The target is a DUF7793 domain-containing protein from a Sphingobacteriaceae bacterium.

Target sequence: MTQNNITETRTASIHIDKNDIVIITMKNCGKVDEYDVLDFNLVLRHLTGGKPVLKLFDGRANWSMDRKAKERAKLENSAHHTLARAVVVSNFIKAALFKYLHELGKKGFPQEFFTDKDEAYKWLLSLKEKPKG

Starting nanobody, numbered sequentially along the chain: QVQLQESGGGLVQPGGSLRLSCAASGSLSRFDARGWYRQAPGKQRELVAAILRRGGTIYADSVKGRFTISRDNAKNTVYLQMNSLKPEDTAVYYCTAYDYDTEETYWGQGTQVTVSS

Computed backbone of the complex, before any changes:
Amino acid sequence: MTQNNITETRTASIHIDKNDIVIITMKNCGKVDEYDVLDFNLVLRHLTGGKPVLKLFDGRANWSMDRKAKERAKLENSAHHTLARAVVVSNFIKAALFKYLHELGKKGFPQEFFTDKDEAYKWLLSLKEKPKG
Amino acid sequence: QVQLQESGGGLVQPGGSLRLSCAASGSLSRFDARGWYRQAPGKQRELVAAILRRGGTIYADSVKGRFTISRDNAKNTVYLQMNSLKPEDTAVYYCTAYDYDTEETYWGQGTQVTVSS
Repeated sequence: MTQNNITETRTASIHIDKNDIVIITMKNCGKVDEYDVLDFNLVLRHLTGGKPVLKLFDGRANWSMDRKAKERAKLENSAHHTLARAVVVSNFIKAALFKYLHELGKKGFPQEFFTDKDEAYKWLLSLKEKPKG
Repeated sequence: QVQLQESGGGLVQPGGSLRLSCAASGSLSRFDARGWYRQAPGKQRELVAAILRRGGTIYADSVKGRFTISRDNAKNTVYLQMNSLKPEDTAVYYCTAYDYDTEETYWGQGTQVTVSS
């Protein structure tokens, strides 16, 4: 896999690294609308082929979501294409957003919050090393 | 019913340029995601470039830096500017449109691009 897999949307940079972890870095894009969410999901489907993946979401940039974007994102988060997600945030307001977007039912996926991107990455790697556990 | 019409294909020498156009008609939203695929003889169809509703772009690694996708929303038309063409770019090029509301993908009939001495 090459470093040329980086894809940009208006709101994020997205790529898959050498360990098959999808790296998502939010931009200072202001308000995210529902079509930003739809564009983002098309990029993910293209990059992953629709397969379940580990995701590192660096959400520390300055952005927010309007109501329709939140509703769309919640529907997309109920999708079965996430094995686990590490979320890097600078404050609890963004953590609360991701908890809202994450459905915590019995069929949900593991999600953890971090303030340090390297710790988030290490956590995701630990899940790869224990797929049988 | 969505209809897509490609134009601009042809024969060009290595290092040359072509510009493909794809006009859409019918009920398709002019803000939906649009793209180009290509298929060379004996090969699988592959994504070349896509332009997203909010302006993001996707390029295949093999064309990045040489090809540029753009759109004119007033004309419901997308363009693929192909520079520094190589024999490996020889293929039938198909334009596509993705309708966010119906989640369907529409395909044009294709236009031949041949890069040869």

All structures and binding effects here are predictions from computer models, not measurements.

Problem: What does the pair R54->K / T57->Y do in the nanobody's CDR2 loop?

Solution: The modelled interface improves, and this becomes the working design. Like the arginine, K54 forms salt bridges with target D33 and D36, packs against Y35, D36 and D39, and hydrogen-bonds to D39 through its backbone. It remains near the like-charged target R10 but no longer packs against it. Where T57 only grazed the target's strand, Y57 makes a backbone hydrogen bond with E8. Either swap could account for the gain.

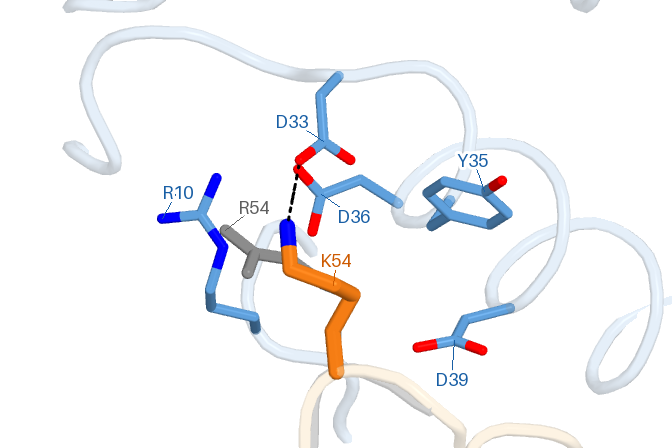
R54->K beside target R10, D33, Y35, D36 and D39, with the old side chain gray, the new one orange and target residues blue. These views use one predicted model apiece and draw its polar contacts as dashes; a bond that most other predictions lack is treated as absent in the text.

Problem: How does the design respond to L52->H / Y98->L, in CDR2 and CDR3?

Solution: It scores far below the working design, and both swaps are dropped. L52 packed against D39 and L42 on the target's helix, while Y98 touched target L42 and hydrogen-bonded to R45. The variant has no reliable pose, so its contacts are unknown. A more polar side chain at 52 and a smaller one at 98 may both cover the greasy L42 poorly.

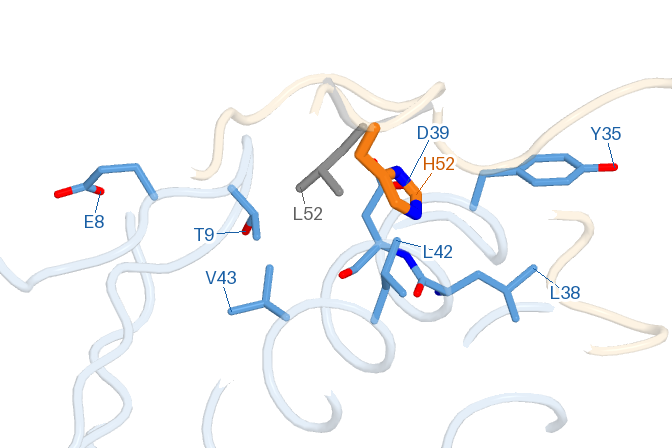
L52->H laid onto the earlier design's pose, near target D39, L42 and V43.

Problem: Does I58->L in CDR2 make a difference?

Solution: Predicted binding is about the same, so I58 stays. Both isomers pack against target V43 and H46. Leucine also reaches target T7, and binder Y100 adds packing against target D39, with no evident benefit. This spot seems to accept either hydrophobic shape.

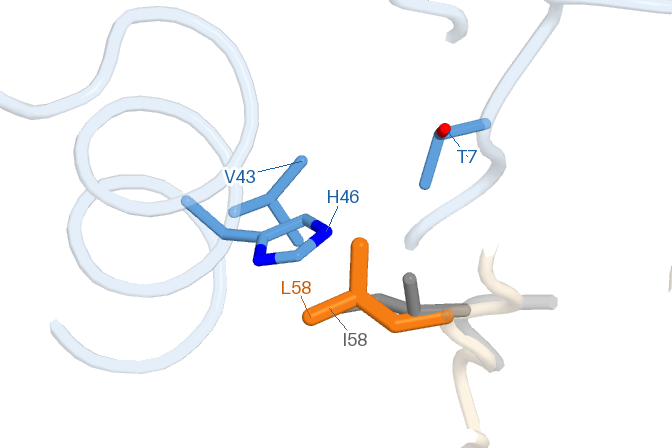
I58->L with target T7, V43 and H46.

Problem: What follows from K54->R / G55->R, two adjacent arginines in CDR2?

Solution: The pair is expected to hurt badly and is discarded. No dependable pose emerges. Arginine at 54 made the same salt bridges as lysine in the starting design, so suspicion falls more on position 55. There a glycine lay just beside target D39, possibly with no room for a long side chain.

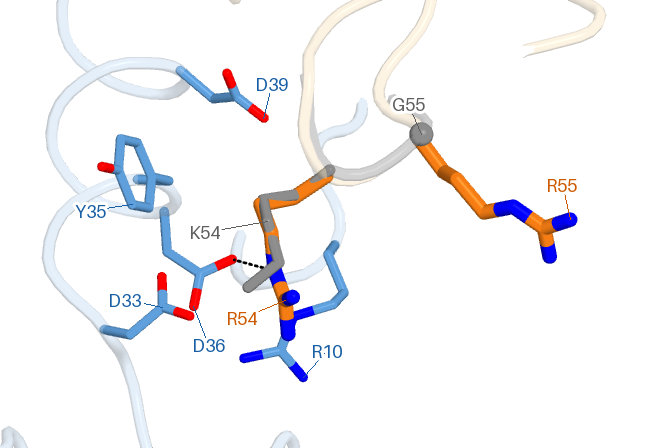
K54->R / G55->R near target R10, D33, Y35, D36 and D39.

Problem: And if the CDR2 swaps are L52->F / K54->R?

Solution: This variant underperforms heavily in silico and is not kept. The model cannot place it with confidence. A phenyl ring may crowd target D39 and L42, where leucine fitted, but its effect cannot be separated from the return to arginine beside target D33 and D36.

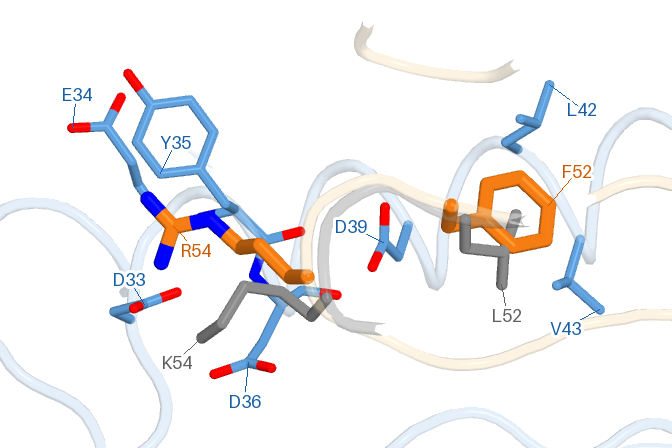
L52->F / K54->R laid onto the earlier design's pose, near target D33, D36, D39 and L42.

Problem: What happens with A33->E in CDR1?

Solution: The swap is predicted to improve binding and joins the working design. Alanine hardly reached target L42. The longer glutamate packs against it and hydrogen-bonds to target H46, while binder Y100 also registers packing against target Y35. Extra reach and an acceptor for the histidine plausibly explain the gain.

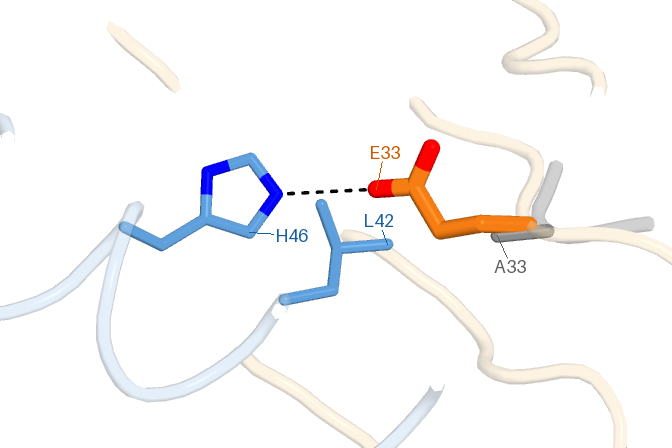
A33->E with target L42 and H46.

Problem: How does E33->W / K54->N, spanning CDR1 and CDR2, compare?

Solution: The modelled interface deteriorates sharply, so E33 and K54 remain. Tryptophan still packs against target L42 but loses the hydrogen bond to H46. N54 keeps the backbone bond to target D39, yet replaces the salt bridges to D33 and D36 with neutral hydrogen bonds and gives up the lysine's packing. Either loss could be costly.

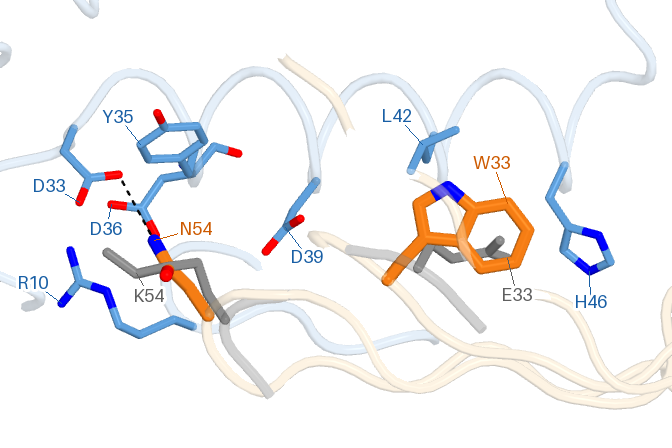
E33->W / K54->N with target D33, D36, D39, L42 and H46.

Problem: What does L52->F do alone in this round?

Solution: It scores below the working design, and leucine stays. L52 now rests against target D39 and V43, and phenylalanine extends that to L42 and H46. Contacts shift around it. Binder E33 trades packing on target L42 for H46, K54 stops packing on target R10, and framework K64 loses a hydrogen bond to the backbone of target N4. Binder D32 and Y57 gain contact with target L38 and E8, respectively. The ring touches more, but may do so by unsettling the overall fit.

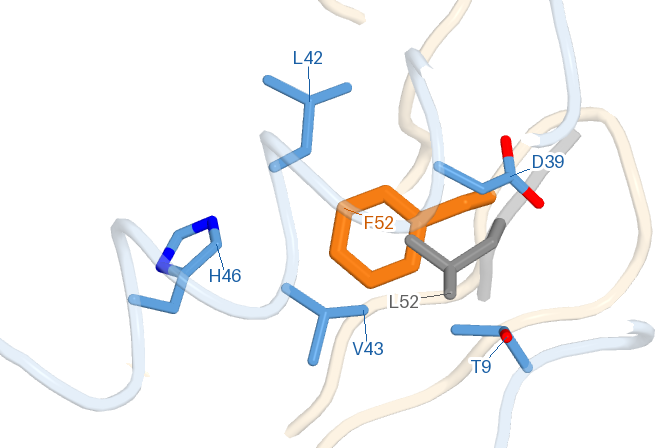
L52->F with target T9, D39, L42, V43 and H46.

Problem: Where does R53->K / Y57->D take CDR2?

Solution: The variant is predicted to bind much worse and is set aside, with no trustworthy pose. R53 lay against target Y35 and made a backbone hydrogen bond to D39, while Y57 by now only brushed target T7 and E8. Lysine lacks arginine's flat end for lying on an aromatic ring, and aspartate could be repelled by target E8. Both are possible causes.

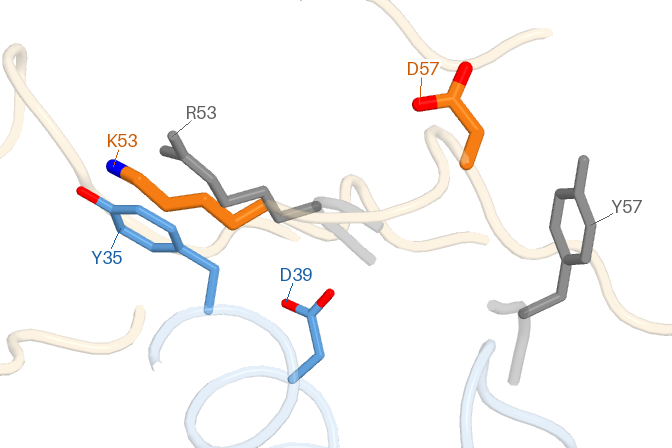
R53->K / Y57->D near target Y35 and D39.

Problem: What is the effect of L52->G / I58->N in CDR2?

Solution: It falls far below the working design in the predictions, and neither swap survives. L52 and I58 together covered target V43, with one also touching D39 and the other H46. Deleting one side chain and making the other polar probably strips away this hydrophobic patch, though the pose is too uncertain to show it.

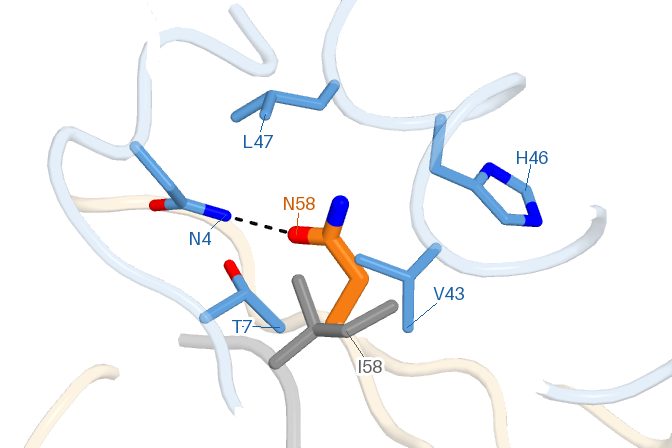
I58->N near target T7, V43, H46 and L47.

Problem: How does CDR2 take the single swap R53->W?

Solution: The swap is expected to hurt severely, so arginine is retained. Tryptophan might seem a natural partner for target Y35, but the model finds no convincing pose. The bulky ring may disturb the backbone bond to target D39, or the lost positive charge may matter on this acidic surface.

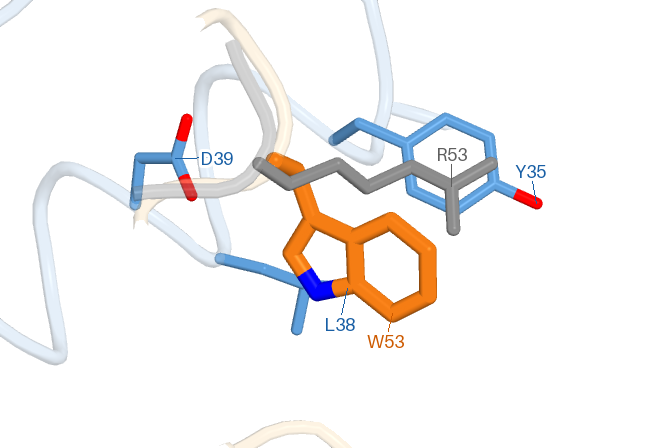
R53->W near target Y35, L38 and D39.

Problem: What comes of R53->I / Y100->F, in CDR2 and CDR3?

Solution: The pair underperforms by a wide margin in silico and is dropped. Again the pose is unresolved. Isoleucine removes the charged side chain that lay on target Y35. Phenylalanine keeps the ring that packed against target Y35, L38 and L42, but lacks the hydroxyl for bonding to D39. Blame cannot be assigned, although every replacement of R53 so far has come with a steep decline.

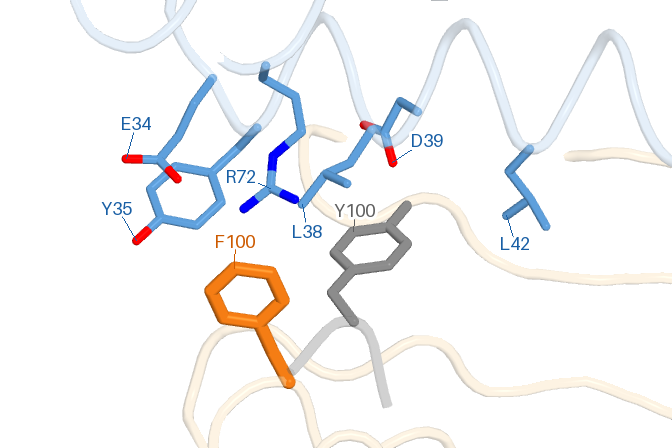
Y100->F near target Y35, L38, D39 and L42.

Problem: How does K54->Y fare in CDR2?

Solution: Predicted binding is much worse, and lysine stays. Tyrosine packs against target R10, D33, Y35 and D36, hydrogen-bonds to D33 and preserves the backbone bond to D39. Both salt bridges disappear, however. Since this swap stands alone, it suggests that packing and hydrogen bonding cannot replace a positive charge here.

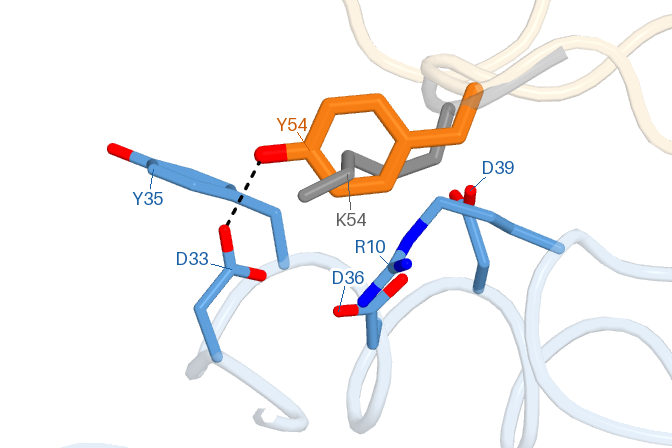
K54->Y with target R10, D33, Y35, D36 and D39.

Problem: What about K54->E at the same position?

Solution: It scores far below the working design, which stays unchanged. Glutamate could in principle pair with target R10, but it would also face D33, D36 and D39. No credible pose is found, and repulsion from those three acids is the likely reason.

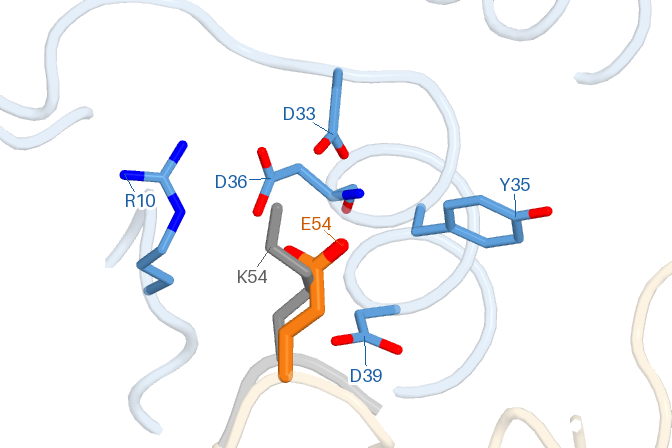
K54->E laid onto the earlier design's pose, near target R10, D33, D36 and D39.

Problem: What does Y57->I / Y100->N do across CDR2 and CDR3?

Solution: It outperforms the working design in silico, and both swaps are carried forward. I57 skims target T7 and E8, as the tyrosine did. N100 touches only target L38, giving up Y35, L42 and the hydrogen bond to D39. Meanwhile, binder G55 gains a backbone hydrogen bond to target D39, and binder D32 packs against target L38. Binder E33 shifts its packing from target L42 to H46, and K54 stops packing on target R10. A smaller residue at 100 may let CDR2 settle around target D39, but the contacts do not clearly explain the gain, and neither swap is tested alone.

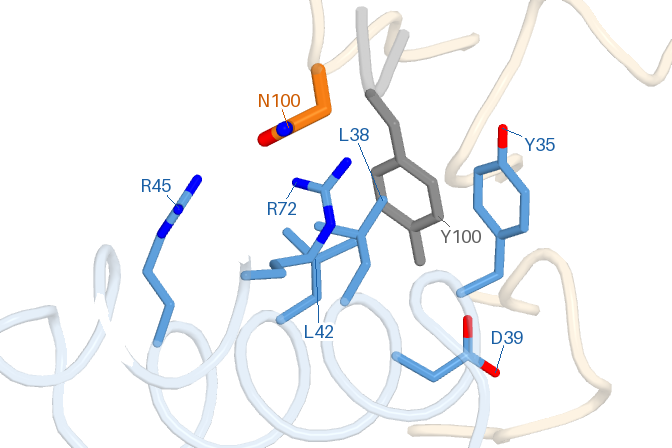
Y100->N with target Y35, L38, D39 and L42.

Problem: What happens when CDR2 receives G55->L?

Solution: The modelled interface deteriorates greatly, and glycine is kept. Its backbone hydrogen bond to target D39 is lost, and leucine makes only glancing contact there. Together with the earlier round containing G55->R, this suggests the loop needs glycine's small size or backbone freedom.

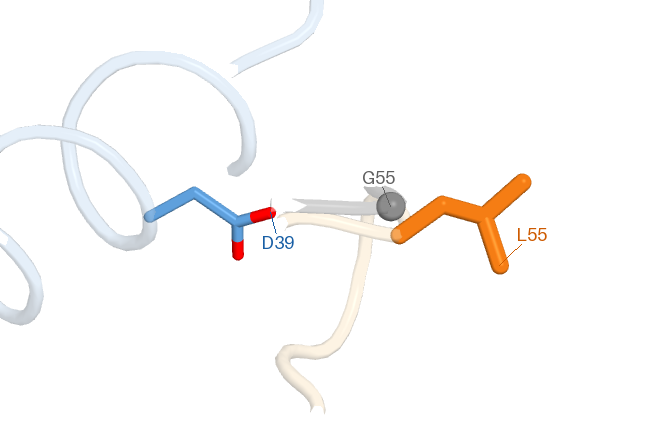
G55->L beside target D39.

The best design overall carries A33->E / R54->K / T57->I / Y100->N. It is predicted to bind far better than the starting nanobody, with a confidently modelled interface.

Final sequence: QVQLQESGGGLVQPGGSLRLSCAASGSLSRFDERGWYRQAPGKQRELVAAILRKGGIIYADSVKGRFTISRDNAKNTVYLQMNSLKPEDTAVYYCTAYDNDTEETYWGQGTQVTVSS

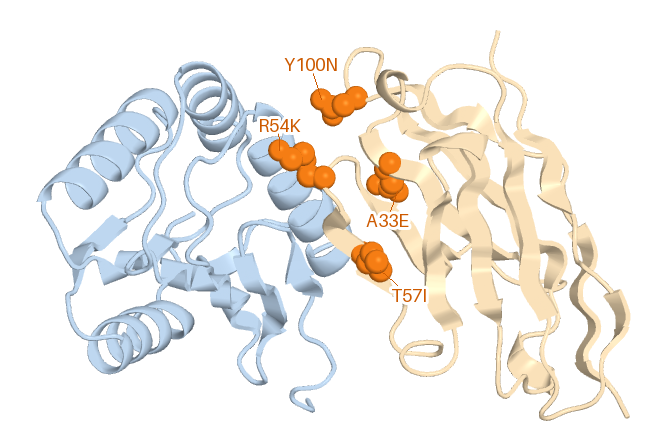
The whole final complex, with the target pale blue, the binder pale orange and the side chains that differ from the start shown as orange spheres.

The predictions favor a binder whose CDR2 fits closely against the target's helical stretch from Y35 to H46. The backbone of binder residues 53 to 56 hydrogen-bonds to target D39, with glycine preferred at 55. Position 54 needs a positive charge for target D33 and D36, and lysine is the best-supported choice. Position 53 favors arginine against target Y35.

Medium-sized hydrophobic side chains suit the patch around target L42 and V43: leucine at 52, and isoleucine or leucine at 58. Glutamate at 33 supplies a hydrogen bond to target H46. Binder Y98 also covers target L42, and framework K64 bonds to the backbone of target N4 and I6, though neither is probed alone. Position 100 need not be aromatic, at least alongside I57.

The models argue against neutral or acidic residues at 54, large side chains at 55, aromatic rings at 52 or 53, and stripping the hydrophobic side chains from 52 and 58 together.